# Fitting a nanobody to a MarR-type helix-turn-helix protein

A protein surface that mixes charged and hydrophobic groups poses a double problem: a binder must cover the nonpolar parts without leaving polar groups cut off from both water and partners. The site considered here, on an HTH MarR-type domain-containing protein from Pseudomonadota, presents such a mixture across helices, strands and a loop.

Target sequence: MTSLISEFSYFLRKLEEIEKHLKVHTLSPNEKKVVHTMVELKTKNNICNITDVVEVSGMSRSTVYKTIKKLTAKNVISLEQSPTDKRESLIKFS

Starting nanobody sequence: QVQLVESGGGLVQAGGSLRLSCAASGLTSSIKIMGWFRQAPGKEREFVAAITSGGSTDYADSVKGRFTISRDNSKNTQYLQMNSLKPEDTAVYYCAALKIFGRFGDDVIDYWGQGTQVTVSS

Backbone model:
Amino acid sequence: MTSLISEFSYFLRKLEEIEKHLKVHTLSPNEKKVVHTMVELKTKNNICNITDVVEVSGMSRSTVYKTIKKLTAKNVISLEQSPTDKRESLIKFS
Amino acid sequence: QVQLVESGGGLVQAGGSLRLSCAASGLTSSIKIMGWFRQAPGKEREFVAAITSGGSTDYADSVKGRFTISRDNSKNTQYLQMNSLKPEDTAVYYCAALKIFGRFGDDVIDYWGQGTQVTVSS
Repeated sequence: MTSLISEFSYFLRKLEEIEKHLKVHTLSPNEKKVVHTMVELKTKNNICNITDVVEVSGMSRSTVYKTIKKLTAKNVISLEQSPTDKRESLIKFS
Repeated sequence: QVQLVESGGGLVQAGGSLRLSCAASGLTSSIKIMGWFRQAPGKEREFVAAITSGGSTDYADSVKGRFTISRDNSKNTQYLQMNSLKPEDTAVYYCAALKIFGRFGDDVIDYWGQGTQVTVSS
């Protein structure tokens, strides 16, 4: 318990540092969850599309779409049409 | 804002054809996907067909081979040609538009038309 609490505290501090460097520390909870999900997906698969964010984040599809539109408007992310599925978007950090 | 206006609905005999139109106006350059949903009485609204700004199409299995979606880029208008109509195609048909490329589902649509009634009698 004690070492797990210490490890948890360390990760929370590192997350805050990274979020400040990425200039995303002021994003809403939903916006941060999408960003965190994109980081996870990028480290595993090196590609990130909207469908994967919905599946991995556990957020509703409607909430993910609304959140992605807000992040795009803030220039935190950009969307491009998928070259392999013209009805899908790839998501990239700006 | 974007406004969508449907036309072309009506009453038709089984086996007949109708062509629906949906004209978009306003900030239409923001639209990435246009398409159609339909809702029969007492049923959930369901996807019918969609077309991307680049011309790629998708159809519900229940209408494949019978319905064709197309677009006229110069008029910001999309069309749904409905052939071999069946009584089960009876529904209110809604034009819909989405501002990003993504799965065309009723839970993510940005703009809806008011709907046009299609009635297929036996």

All structures and effects on binding described here are inferred by computation, and none is measured. Residues are numbered sequentially along each chain, without an antibody numbering scheme. Every mutation is in the binder, and each trial starts from, and is compared with, the best design so far.

## Trial 1: G102F

G102, in the binder's CDR3 loop, forms a hydrogen bond between its backbone and that of target R87. With phenylalanine here, predicted affinity is higher.

The backbone bond remains, and the new ring rests against target I50 and R61, probably filling space that glycine leaves empty. Elsewhere, binder F101 gains a backbone pairing with target S89 and binder D110 a hydrogen bond to target Y65, although binder R103 loses its bond to that tyrosine. G102F is carried forward.

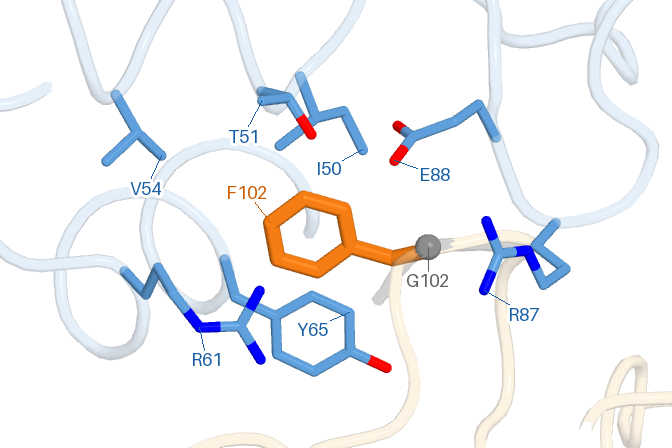
G102F, with the old residue in gray, the new side chain in orange and target residues, including I50, R61 and R87, in blue. Throughout, dashed lines are the polar contacts of just the one model drawn; some don't hold up in repeat predictions, and the text doesn't count them.

## Trial 2: D107Y

D107 in CDR3 lies against target R61 and forms a salt bridge with it. The tyrosine variant is expected to be a much weaker binder.

No reliable structure of the complex emerges. Exchanging a small anion for a large neutral ring plausibly removes an attraction to the arginine and may also crowd it. D107 stays.

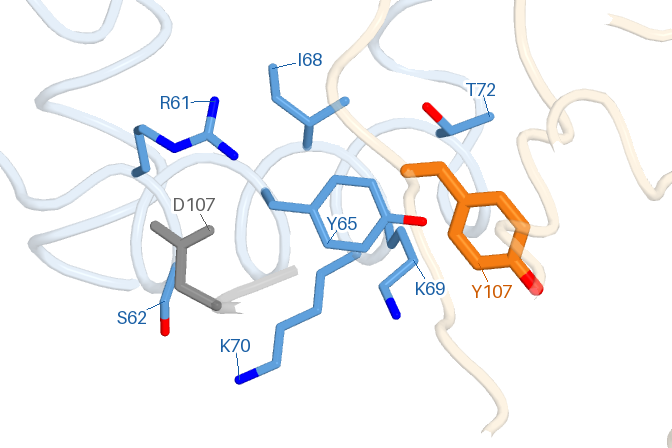
D107Y superimposed on the earlier pose, near target R61, S62 and Y65.

## Trial 3: I33K+I100Y

I33 in CDR1 only grazes target R87, whereas I100 in CDR3 sits among target I50, Y65 and L79. Predicted binding is far weaker after the two mutations, and neither is kept.

The binder's placement becomes uncertain. Tyrosine may be too large for the hydrophobic patch, or lysine may repel target R87, but the paired change cannot distinguish these explanations.

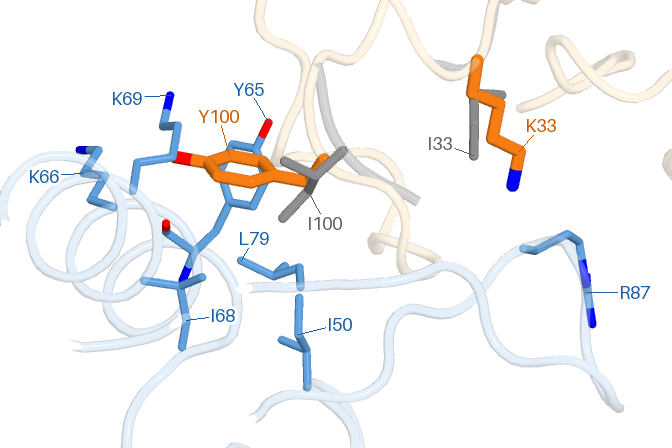
I33K+I100Y overlaid on the earlier pose, with target I50, Y65, L79 and R87.

## Trial 4: F101Q+R103D

In CDR3, F101 contacts target Q81 and E88 while its backbone bonds to target S89. Binder R103 makes backbone hydrogen bonds to target R61 and R87, and lies against R61 despite their like charges. The modelled interaction gets much weaker when both are replaced.

An acid near target R61 looks attractive on charge alone, yet the variant has no dependable binding geometry. Loss of the ring, reversal of the charge or both could be responsible, and the pair is dropped.

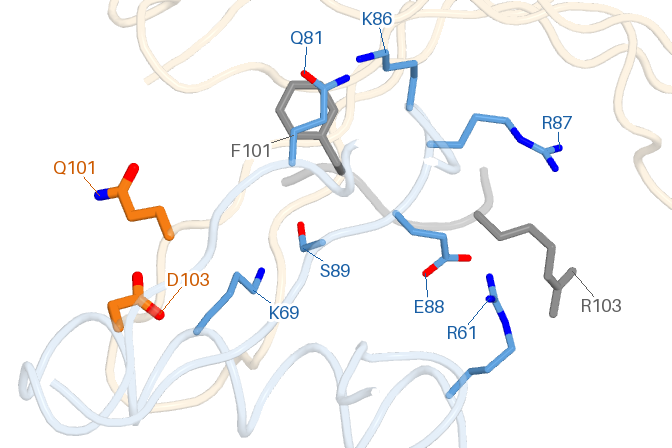
F101Q+R103D placed on the earlier pose, beside target R61, Q81, R87 and S89.

## Trial 5: F102Y

The ring of binder F102 touches target I50 and R61, and this mutation adds just a hydroxyl group to it. The addition is predicted to be severely damaging.

There is no trustworthy pose to inspect. If the tip of the ring is enclosed, a hydroxyl could clash or be stripped of water without finding a partner, a cost that neither glycine nor phenylalanine would pay. F102 is retained.

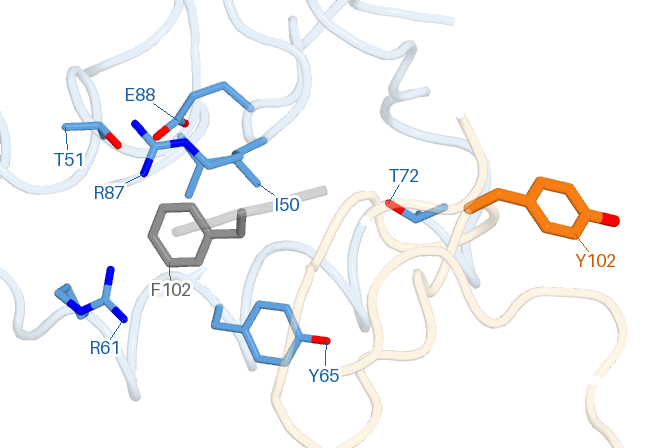
F102Y superimposed on the earlier pose, with target I50, T51 and R61.

## Trial 6: D110R

D110 in CDR3 forms a salt bridge with target K69, and both touches and hydrogen-bonds to target Y65. Predicted affinity is far lower with arginine.

The complex cannot be modelled with confidence, but the likely cause is electrostatic: a positive group now occupies the position that complemented the target's lysine. The aspartate remains.

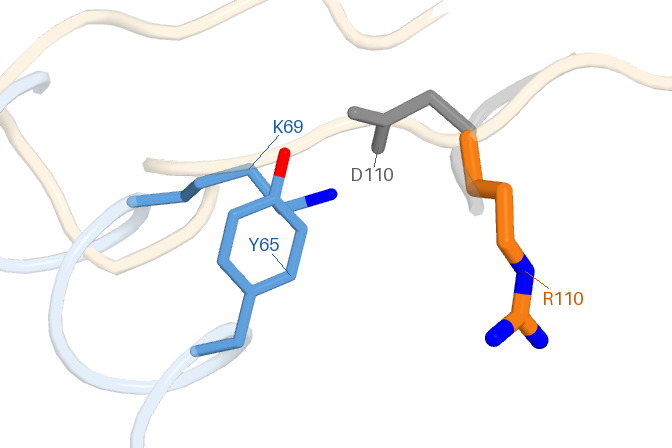
D110R overlaid on the earlier pose, next to target Y65 and K69.

## Trial 7: R103K+G105T

Binder R103 bonds through its backbone to target R61 and R87, while nearby G105 makes only marginal contact with R61. The pair of mutations is predicted to be tolerated, with little net change.

K103 keeps the bond to target R61 but loses the one to R87. T105 adds packing and a hydrogen bond to target R61, so gains may offset losses. The best design so far still carries G102F alone.

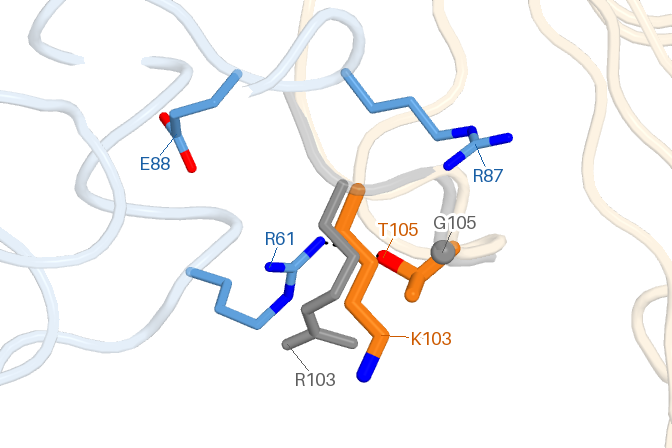
R103K+G105T with target R61, R87 and E88.

## Trial 8: S56D+F101Y

S56 in CDR2 scarcely reaches target K86, and binder F101 lies against target Q81 and E88 with its backbone bound to S89. Together, these mutations make predicted binding much weaker.

Without a credible pose, it is unclear whether D56 could pair with target K86. The added hydroxyl at binder position 101 may fit poorly, although the new acid could also be at fault. Both are discarded.

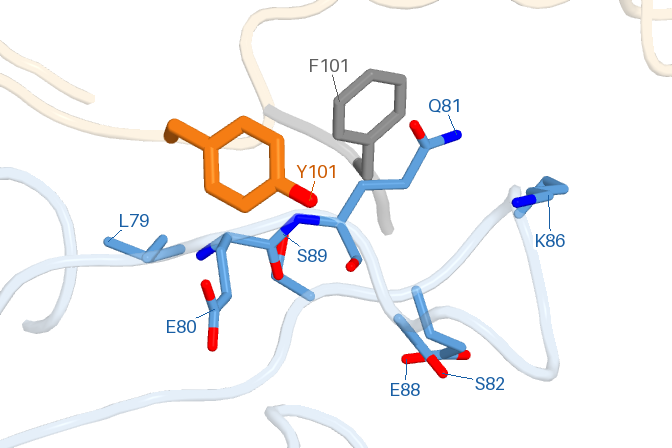
F101Y placed on the earlier pose, among target Q81, E88 and S89.

## Trial 9: R103Y

Here binder R103, which leans on target R61 and makes backbone bonds to it and to R87, changes alone. The result is expected to be a far weaker binder.

Y103 still touches target R61, but both backbone bonds disappear, as does the packing of binder D107 against R61. Since lysine is tolerated alongside G105T, a flexible, positive side chain may support this loop's shape better than a ring does. R103 stays.

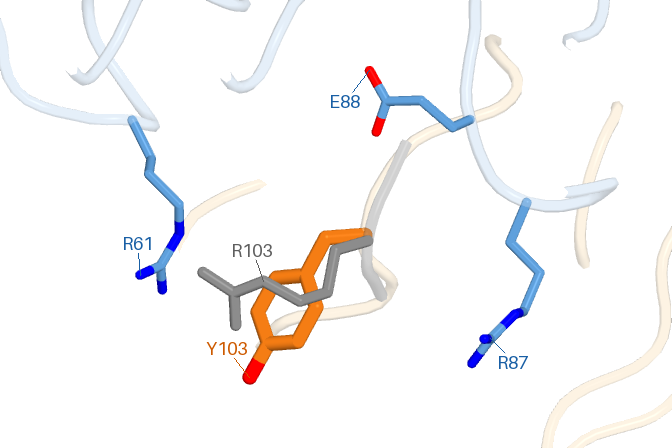
R103Y beside target R61, R87 and E88.

## Trial 10: F101I+R103W

These mutations replace the binder ring that contacts target Q81 and E88 with a branched chain, and the arginine beside target R61 with an indole. Predicted affinity is much lower, so neither is adopted.

The variant finds no well-defined position on the target. A poor fit for rings at binder position 103 would agree with trial 9, but the contribution of F101I cannot be separated.

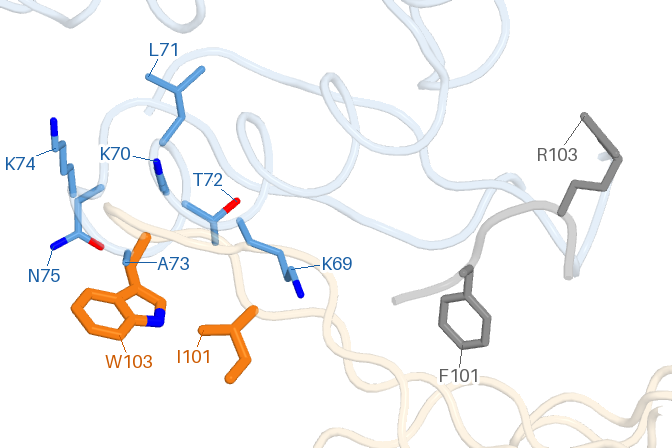
F101I+R103W superimposed on the earlier pose, with target residues K69 through N75.

## Trial 11: K99E+I100V

In CDR3, K99 just brushes target Y65, while I100 contacts target I50, Y65 and L79. With the charge reversed and the hydrophobic chain shortened, the modelled interaction gets stronger.

E99 forms a salt bridge with target K69, which binder D110 also engages. V100 keeps contact with target Y65 and L79 but gives up I50, and the close approach of like charges between binder R103 and target R61 is relieved. The new ion pair is a plausible source of the gain, though neither mutation is tested alone. Both join G102F in the best design so far.

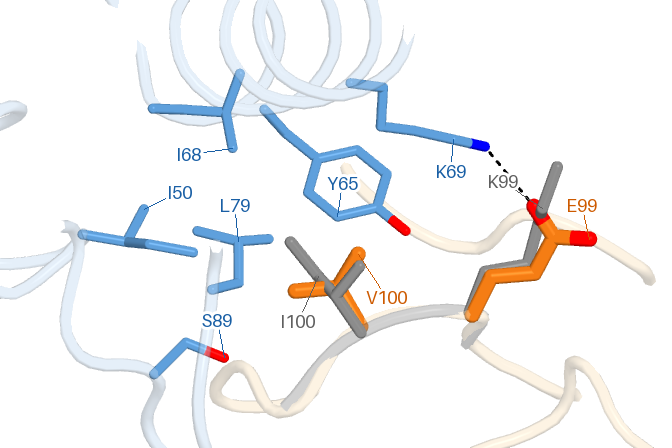
K99E+I100V with target I50, Y65, K69 and L79.

## Trial 12: S56M

Binder S56 now rests against target K86. Substituting methionine leaves predicted binding essentially unchanged.

The longer chain reaches target R87 as well as K86. Contact with these flexible loop residues may be worth too little to repay the cost of ordering a methionine, and serine is kept.

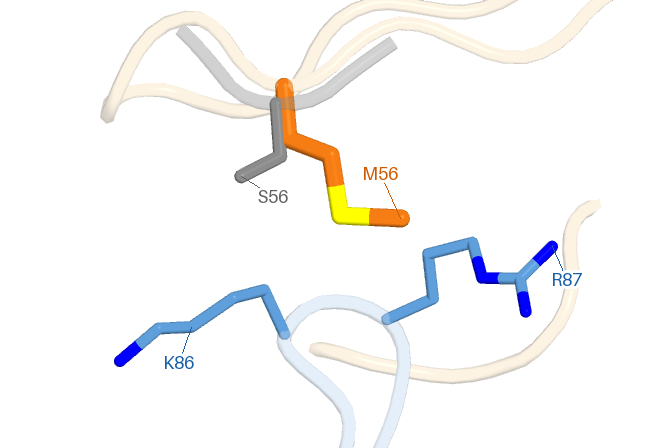
S56M next to target K86 and R87.

## Trial 13: S56A+F101L

Binder S56 touches target K86, and binder F101 engages target Q81, E88 and S89. Changing them to alanine and leucine is predicted to be highly damaging.

The binder shifts on the target. A56 ends up in faint contact with target H21, L101 has no consistent partner, and binder R103 loses its backbone bonds to target R61 and R87. Leucine may lack the flat surface needed to seat the loop, though S56A could contribute. The pair is set aside.

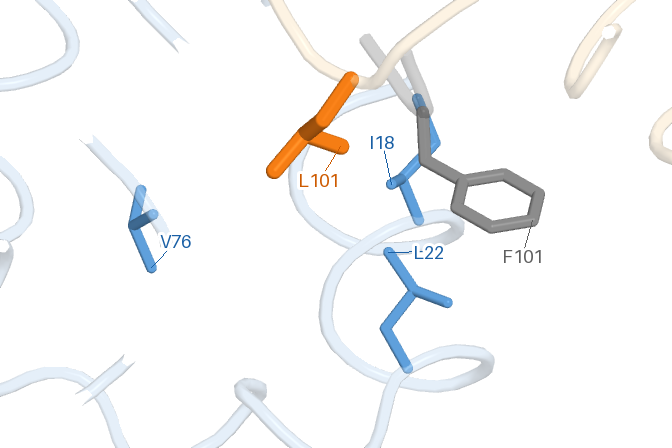
F101L, with the earlier binder overlaid on the new pose and target I18, L22 and V76 drawn.

## Trial 14: F104E+D107Y

In CDR3, F104 has only glancing contact with target R61, whereas D107 lies against it in a salt bridge. The modelled interaction becomes far weaker with this double mutation.

No convincing complex is obtained. D107Y has a similar effect alone in trial 2 and may suffice to explain the loss; an acid at binder position 104 apparently cannot compensate. Neither change is kept.

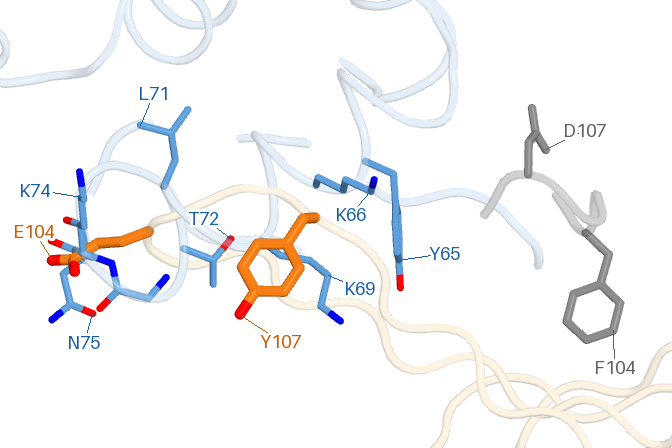
F104E+D107Y placed on the earlier pose, with target Y65, K66, K69 and T72.

## Trial 15: F101S

This single mutation removes the binder ring that lies against target Q81 and E88, at the position whose backbone bonds to target S89. Predicted affinity is much lower.

S101 preserves the backbone bonds but loses the side-chain packing. New contacts from binder E99 to target K69 and from binder V100 to target Y65 do not make up the difference. This suggests that the ring itself matters, beyond the backbone pairing, and F101 stays.

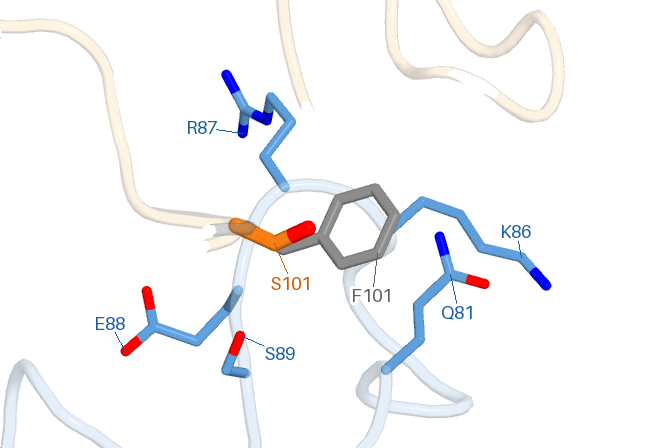
F101S with target Q81, E88 and S89.

## Trial 16: V108Y

V108 in CDR3 sits against target R61 and Y65. With tyrosine in its place, predicted affinity is about the same.

Y108 keeps both contacts, reaches target S62 and hydrogen-bonds to target R61. Meanwhile, binder D107 trades its packing and salt bridge with R61 for a backbone bond to S62, and binder F101 loses contact with target E88. The ring seems to redistribute interactions without net benefit, and it is not carried forward.

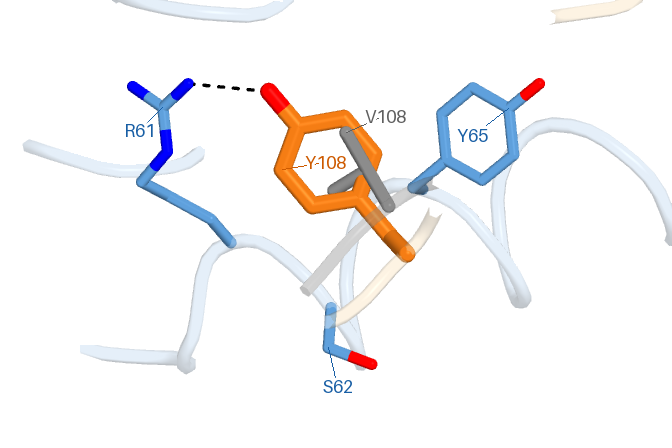
V108Y beside target R61, S62 and Y65.

## What the target asks of a binder

The best design overall carries K99E+I100V+G102F. Its interface is modelled with confidence, and it is expected to be a much stronger binder than the starting nanobody.

Final sequence: QVQLVESGGGLVQAGGSLRLSCAASGLTSSIKIMGWFRQAPGKEREFVAAITSGGSTDYADSVKGRFTISRDNSKNTQYLQMNSLKPEDTAVYYCAALEVFFRFGDDVIDYWGQGTQVTVSS

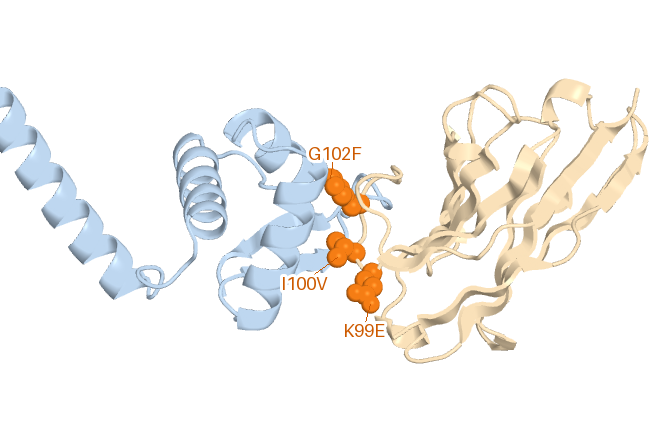
The final complex, with the target in pale blue, the binder in pale orange and the side chains from K99E+I100V+G102F as orange spheres.

The predictions favor an interface carried by CDR3, with binder positions 101 to 103 making backbone hydrogen bonds to target S89, R87 and R61. They favor phenylalanine at 101, against target Q81 and E88, and at 102, against target I50 and R61. Position 103 appears to need a flexible cation, and in the final model its arginine forms a salt bridge with target D85.

Around this core, the preferred design meets the target's positive charges with acids: binder E99 and D110 at target K69, binder D107 at target R61, and the unvaried binder D58 at target R87. A compact aliphatic residue at binder position 100 covers target Y65 and L79. Binder positions 56 and 108 accept methionine and tyrosine, respectively, without predicted gain.

Single mutations argue against serine at 101, tyrosine at 102, 103 or 107, and arginine at 110; tyrosine at 100 is suspect only from a paired change. Overall, the predictions favor keeping the two phenyl rings and the backbone bonds intact while matching the charges around them.